A lone tyrosine, set in a loop beside a lysine, was the most distinctive residue of this site on a polyhydroxyalkanoic acid system protein from Pseudobdellovibrionaceae. Around it lay polar loop residues and a helical patch rich in leucine.

The target sequence was: MLAYVSEKGDSQMPKISIDYPTSHGVTDTYSKLKDFFEKTDEIKKYDSKVQCTFNDSAHSCDLKGSQFKGDFKVKEAAGGSQITINIDLPFLLTPLKGTIQDSLQKMLKKHVG

The starting design, a 74-residue minibinder, was: QKLQERIEKFIKKIKKYAKSGGASPEGETIYDQAKFILRFAIDAEEEGDEEVEEKLEEMFEILEKRFEILKKNN

Computed backbone of the complex, before any changes:
């Protein structure tokens, strides 16, 4: 069955927002994310111009690429910590919003737990 | 012809046009967006994800039209 489900809304600038709870503490979770973003070329395969600006005291990072802008932040939460990721995409990439969201959640599960 | 190969060929056309004096901020944006969707096309073909391939086809057609308009206005 070839069903196309469009999530086109009235939004002119698609935004991905993910909240991901984990049992790891804030510092441990942040370290895992920083290590991932510093050492992997997985993101660079999509956008070789991506730059990450980490703020260790705030447990956060600003992400800037040629195609997107984003950030992540780790906060204390019941049972461990919570990761919040926000990404702004150019309008062209709207059809990939769900695909990108799924990929990010898979990455979080694989590299954080 | 696979979508991946079509996008790669298109990227080469953009680069050639820029080198021949057609460089522009809009051309650079089209190039960067084509490179971005190329990676998704490679992954979708490897996984056999026809739904994503259909989305990428539509996005690629938009980029092709934008490039034709860019060349027309130059």
């Amino acid at each position: 069955m070839l069903a196309y489900v469009s999530e086109k809304g009235d939004s002119q600038m698609p935004k991905i927002s993910i909240d991901y709870p984990t049992s790891h503490g804030v510092t441990d979770t942040y370290s895992k994310l920083k290590d991932f973003f510093e050492k992997t070329d997985e993101i660079k395969k999509y956008d070789s111009k991506v730059q990450c600006t980490f703020n260790d005291s705030a447990h956060s990072c600003d992400l800037k690429g040629s195609q997107f802008k984003g950030d992540f932040k780790v906060k204390e939460a019941a049972g461990g910590s919570q990761i919040t990721i926000n990404i702004d995409l150019p309008f062209l990439l709207t059809p990939l919003k769900g695909t990108i969201q799924d990929s990010l959640q898979k990455m979080l599960k694989k590299h954080v737990g | 012809q696979k979508l991946q190969e079509r996008i790669e060929k298109f990227i080469k056309k953009i680069k050639k046009y820029a080198k021949s004096g057609g460089a522009s901020p809009e051309g650079e944006t089209i190039y960067d967006q084509a490179k971005f969707i190329l990676r998704f096309a490679i992954d979708a073909e490897e996984e056999g994800d026809e739904e994503v391939e259909e989305k990428l086809e539509e996005m690629f057609e938009i980029l092709e039209k934008r490039f034709e308009i860019l060349k027309k206005n130059n």

All structures and binding effects described here were computed, and none was measured.

The binder met the target with two helices. On helix 2, E28 and D32 formed salt bridges with target K49, Q33 lay against target Q67 and L92, and F36, R39, F40 and D43 gathered around the tyrosine, target Y46. On helix 3, K55, L56, M59, I62 and L63 covered the nonpolar patch of target L92, L93, P95 and L96. Each mutant was made from, and compared with, the best design so far, called the working design.

The first mutant combined Q33F and K55F, and predicted affinity decreased sharply. Binder Q33 had rested against target Q67 and L92, and binder K55 against target P95. With two rigid aromatic rings replacing these flexible polar side chains, the binder could no longer be placed reliably on the target. This mutant alone could not show which edit was responsible.

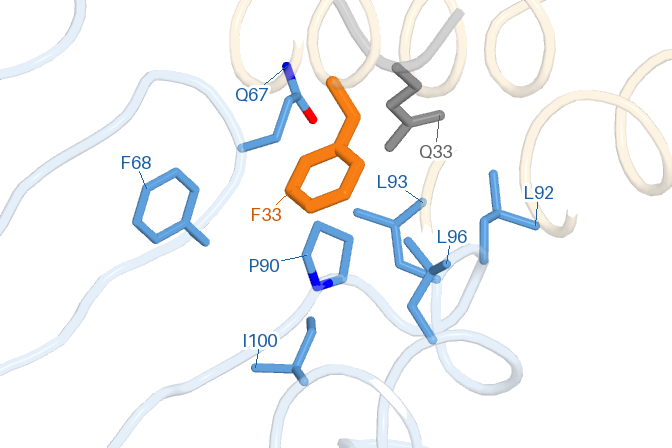
Q33F is shown near target Q67, L92 and L93, with the old side chain gray, the new one orange and target residues blue. The close-ups each come from a single predicted structure, whose polar contacts are dashed; some don't hold up in repeat predictions, and the text doesn't count them.

R39E, on helix 2, left predicted affinity about where it was. The arginine had held its positive charge close to target K45 while leaning on K45 and Y46. Glutamate removed that like-charge pairing and kept both contacts, but formed no salt bridge. The repulsion therefore seemed to have cost little, and the starting design was retained.

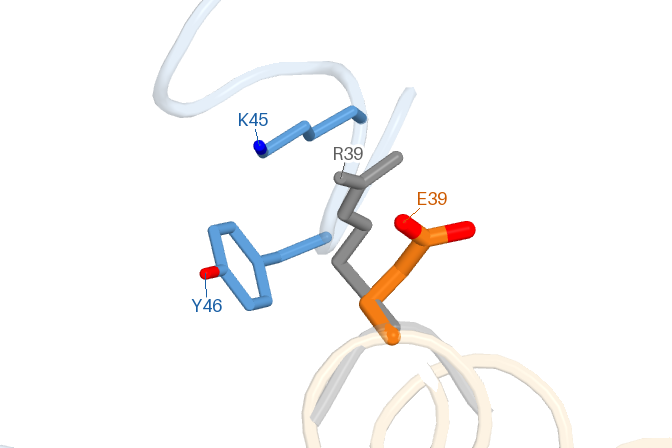
R39E is shown beside target K45 and Y46.

Pairing K35I with F40I brought a predicted loss. Binder position 35 only grazed target Y46, before and after. Binder F40, however, had spanned target Y46, L96, T99 and I100, whereas isoleucine reached only Y46 and L96. A phenyl ring extends farther than isoleucine, so lost reach was the likelier cause, although the two edits were not separated.

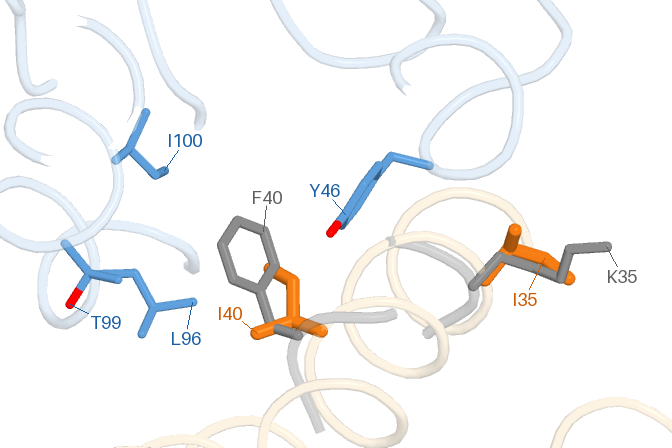
F40I and K35I are shown with target Y46, L96, T99 and I100.

With K35E and R39Q, predicted binding was essentially unchanged. Glutamate at binder position 35 brushed target Y46 as lightly as lysine had. Glutamine at 39 stayed against target K45 and Y46 without the arginine's positive charge. As with R39E, relieving an apparent repulsion brought no clear benefit, and the mutant was set aside.

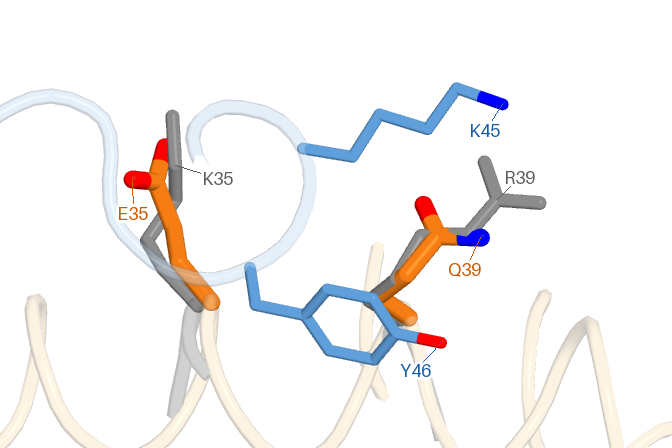
R39Q and K35E are shown next to target K45 and Y46.

M59Y, on helix 3, was predicted to diminish binding. Methionine had nestled among target L92, L93, P95 and L96, and tyrosine kept the leucines but lost P95. Elsewhere, binder Q33 and L63 came away from target L92, and binder F40 from target L96. These wider losses suggested that the stiff, bulky ring propped the surfaces apart where methionine could bend to fit.

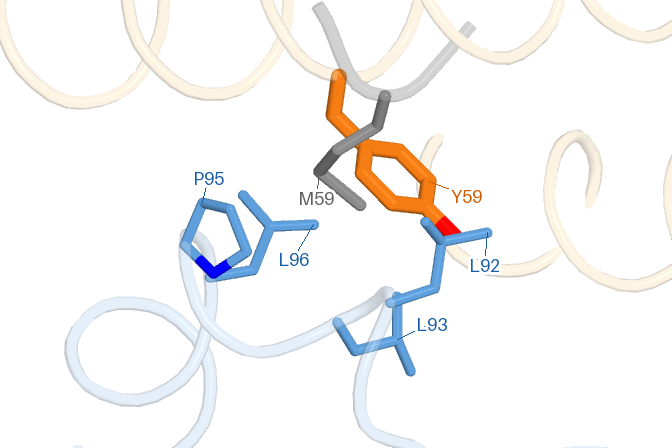
M59Y is shown among target L92, L93, P95 and L96.

The mutant carrying R39W and K55Y showed a large predicted loss. Binder R39 had lain along target K45 and Y46, and binder K55 along target P95, but the mutant had no dependable binding arrangement from which to read new contacts. Both mutants with an aromatic residue at 55 had fared badly. Each carried a second aromatic edit, however, so position 55 could not be singled out.

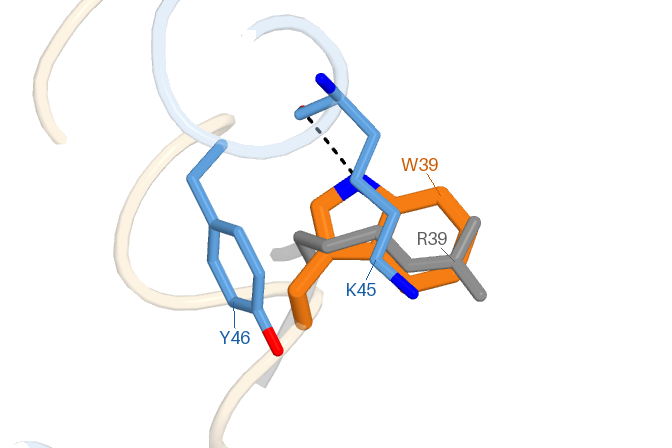
R39W is shown with target K45 and Y46.

L38K and R39Q together produced a predicted gain. Binder position 38, on helix 2, made no lasting contact with the target as either leucine or lysine. Binder Q39 again touched target K45 and Y46 without a like-charge pairing. Since R39Q had made no clear difference alongside K35E, the contacts did not explain the gain, which could have come from L38K or from the combination. Both edits entered the working design.

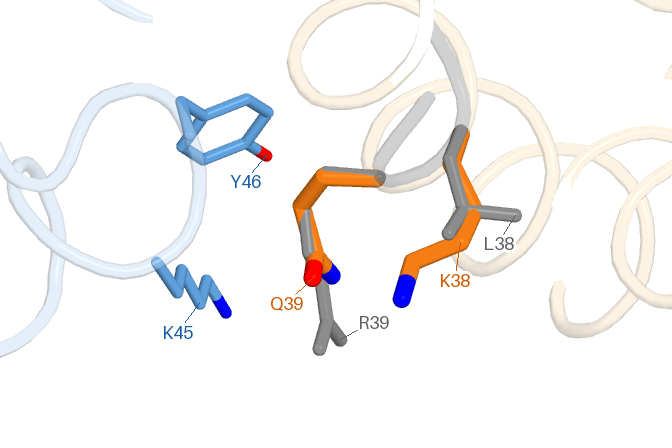
R39Q and L38K are shown with target K45 and Y46.

Next came F36I with M59I, and predicted affinity increased. On helix 2, F36 had touched target Y46, Q67 and L93, while I36 touched only Q67. On helix 3, I59 kept methionine's contacts with target L92, P95 and L96 but gave up L93. Fewer contacts thus did not have to mean weaker predicted binding. The compact isoleucines may have let the helices settle with less strain, though neither could be credited alone. Both were carried forward.

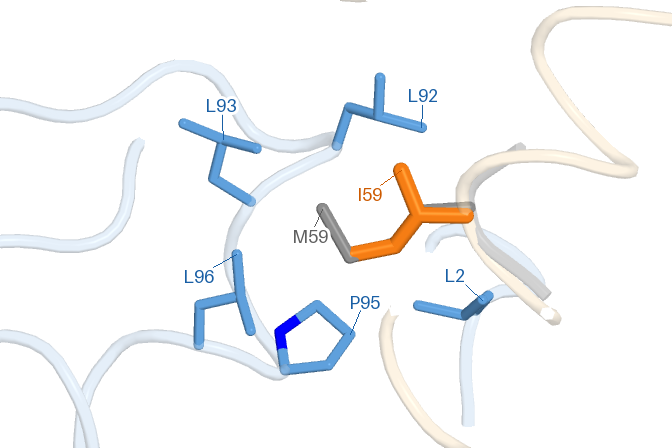
M59I is shown with target L2, L92, L93, P95 and L96.

I62V made no appreciable difference to predicted affinity. This helix 3 residue rested on target L92 as either isoleucine or valine. The two side chains branch in the same way and differ by one carbon, which apparently contributed little here. The working design kept I62.

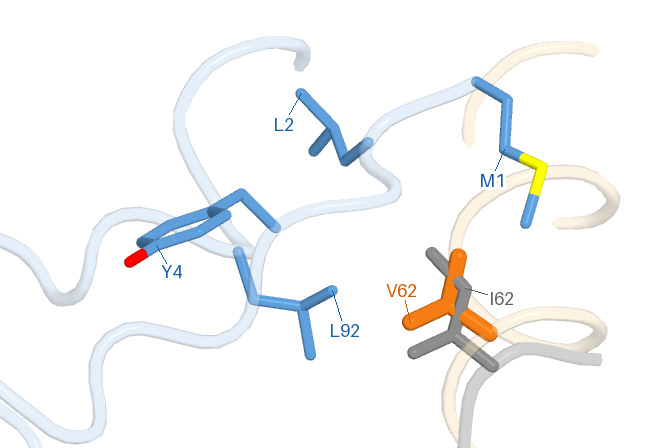
I62V is shown with target M1, L2, Y4 and L92.

When D32N was joined with I36M, predicted binding held roughly level. Binder D32 had formed a salt bridge with target K49 and touched S66 and Q67, whereas neutral asparagine kept only Q67. The longer methionine at 36 reached beyond target Q67 to Y46 and D47, and binder K55 picked up target L96. Added packing may have offset the lost charge pair, or both effects may have been small. Neither edit was adopted.

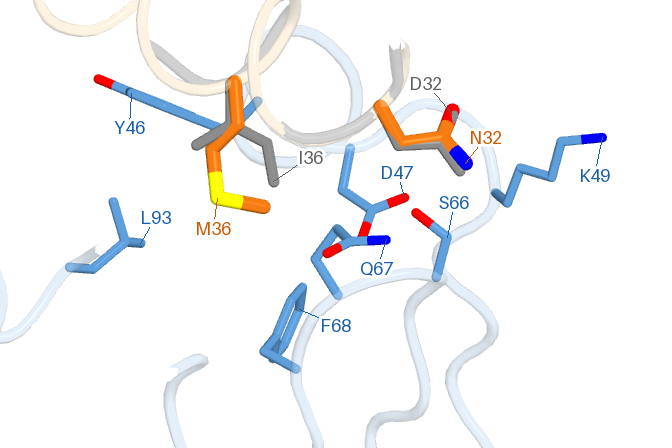
I36M and D32N are shown with target Y46, D47, K49, S66 and Q67.

E28R with I59T led to a predicted loss. Arginine at binder position 28 turned a salt bridge with target K49 into a meeting of positive charges, and binder D32 lost its own bridge to that lysine. Threonine at 59, smaller and more polar than isoleucine, held target L92 but let go of P95 and L96. Either change was a plausible cause, since one disturbed the charge pairing and the other the nonpolar packing.

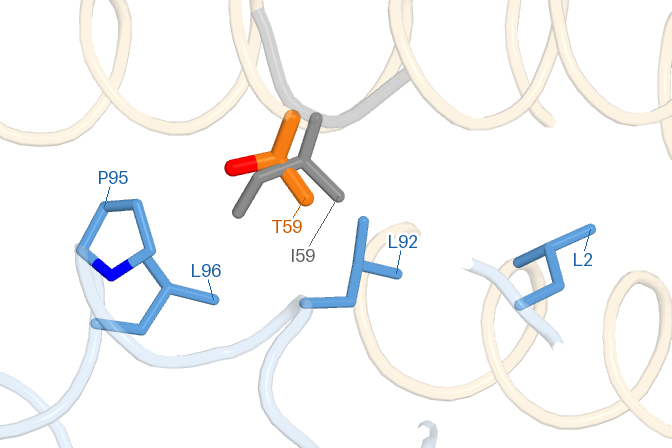
I59T is shown with target L2, L92, P95 and L96.

L56W, on helix 3, was predicted to diminish binding greatly. Leucine had sat on target L96, and tryptophan touched both L93 and L96. Its neighbours were disturbed, however: binder F40 lost target L96, and binder K55 shifted from target P95 to L96. The large indole ring probably crowded a spot that several side chains had to share, a reminder to look beyond the edited residue's own contacts.

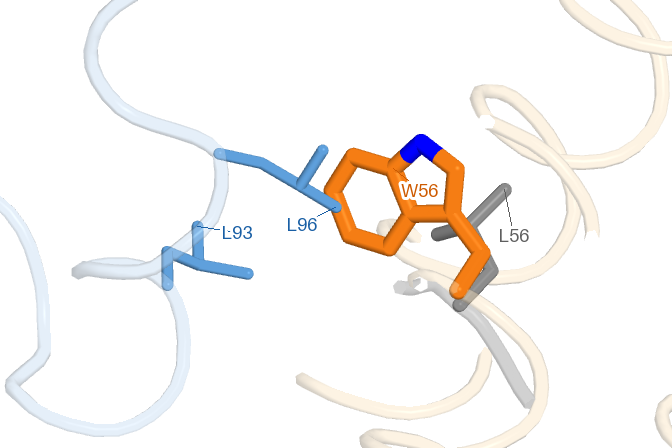
L56W is shown against target L93 and L96.

For T29F with D32V, predicted affinity decreased. On helix 2, T29 had only skimmed target Q67, and phenylalanine made fuller contact with it. Valine at 32 also touched Q67 but lost target S66 and the salt bridge with K49, while binder I36 came away from Q67. The ring may simply have displaced an existing contact, leaving nothing to compensate for the missing charge pair.

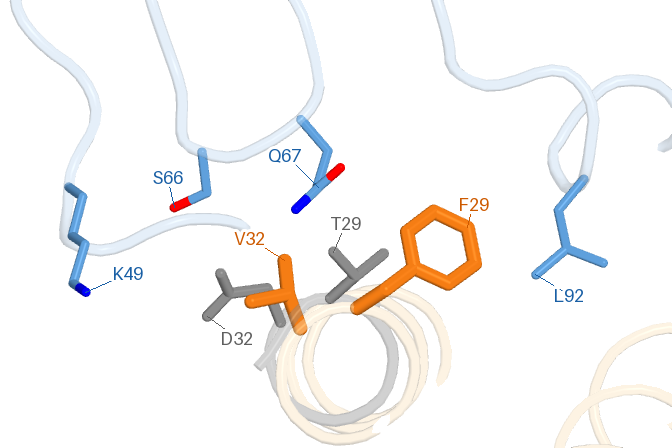
D32V and T29F are shown with target K49, S66, Q67 and L92.

Q33F on its own gave a large predicted loss. In the working design, binder Q33 made a hydrogen bond to target Q67 and fitted against Q67 and L92, where the polar loop met the leucine patch. With phenylalanine, no trustworthy model of the complex emerged. The ring could not supply that hydrogen bond and was probably too bulky for the space. This edit might therefore have been enough to explain the first mutant too, leaving the effect of K55F unknown.

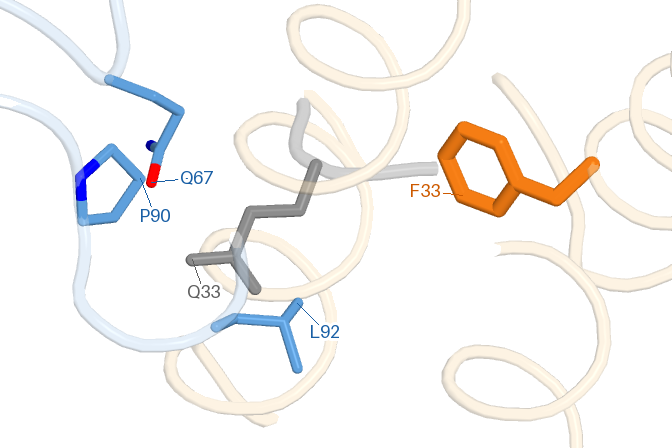
Q33F, laid onto the earlier design's pose, is shown with target Q67, P90 and L92.

Combining D32N with I37P lowered predicted affinity steeply. Binder N32 lost the aspartate's contacts with target K49 and S66 and scarcely reached Q67. Binder I37 had grazed target L93, and proline made no consistent contact. The salt bridge from binder E28 to K49 and the hydrogen bond from binder Q33 to Q67 also disappeared. Proline lacks the backbone amide hydrogen that a helix needs, and D32N had been tolerated alongside I36M, so distortion of helix 2 was the more likely explanation.

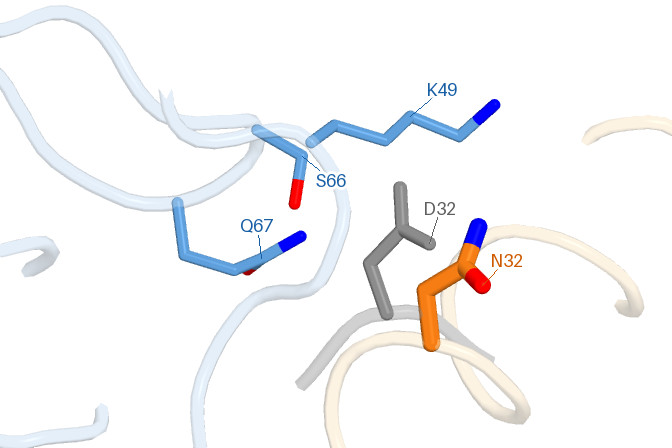
D32N is shown near target K49, S66 and Q67.

L56V was predicted to boost binding. Valine kept the leucine's contact with target L96, and binder I59, one helical turn away, gained target L93. Taken with L56W, this suggested that space at position 56 was limited, and that a smaller side chain let helix 3 sit more snugly on the leucine patch. The edit joined the working design.

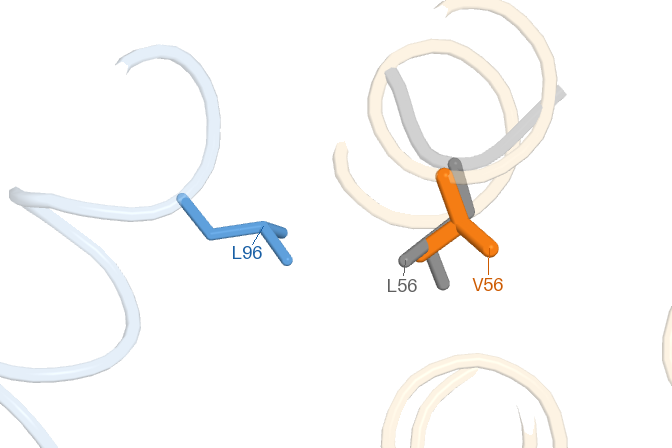
L56V is shown beside target L96.

F40V with V52I resulted in a predicted loss. Valine at binder position 40 kept target Y46 and L96 but fell short of T99 and I100, just as isoleucine had. Binder position 52, on helix 3, touched target T99 either way. In addition, binder Q33 lost target L92, and binder V56 lost target L96. Both mutants that shortened F40 had lost the same contacts, which pointed to the ring's reach as important, although each included another edit.

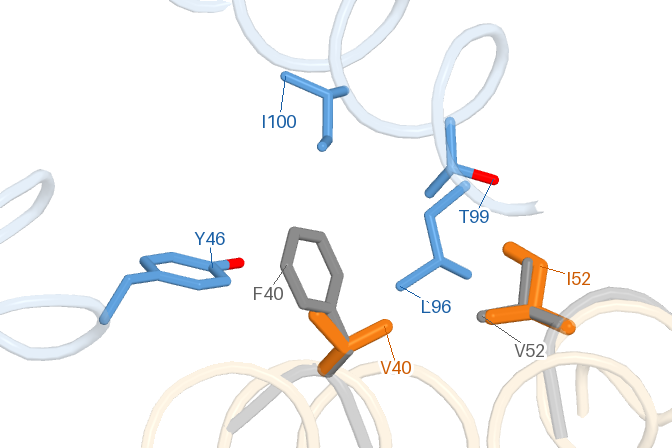
F40V and V52I are shown with target Y46, L96, T99 and I100.

The best design overall was the working design carrying F36I, L38K, R39Q, L56V and M59I. It showed a large predicted gain over the start, and its interface was modelled with confidence.

Its sequence was: QKLQERIEKFIKKIKKYAKSGGASPEGETIYDQAKIIKQFAIDAEEEGDEEVEEKVEEIFEILEKRFEILKKNN

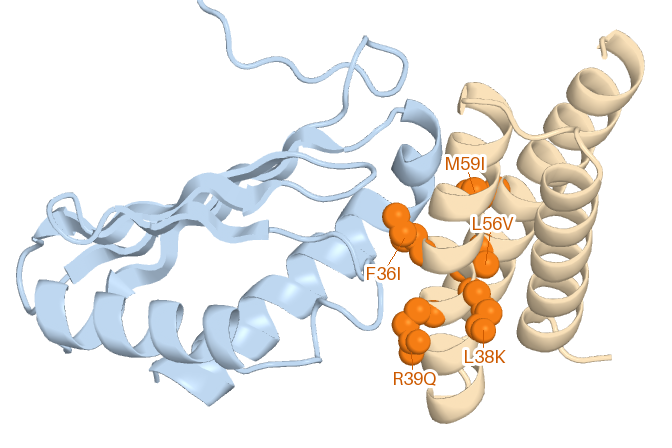
The final complex is shown with the target pale blue, the binder pale orange and the side chains that differ from the start as orange spheres.

Along helix 2, the predictions favored acidic side chains at binder positions 28 and 32 facing target K49, although loss of the charge at 32 was tolerated alongside I36M. They also favored glutamine at 33, hydrogen-bonded to target Q67, and phenylalanine at 40, reaching from target Y46 to L96, T99 and I100. Binder D43 kept its hydrogen bond to Y46 but was never varied. Position 36 accommodated isoleucine or methionine, and position 39 accepted several polar side chains, with Q39 and K38 favored as a pair.

Along helix 3, the predictions favored compact nonpolar side chains over target L92, L93, P95 and L96: valine at binder position 56, isoleucine at 59 (introduced with I36), and isoleucine or valine at 62. They argued against aromatic bulk at 33, 56 and 59. Less directly, because the edits came in pairs, they also disfavored a shorter side chain at 40, a positive charge at 28, a small polar residue at 59 and proline within helix 2.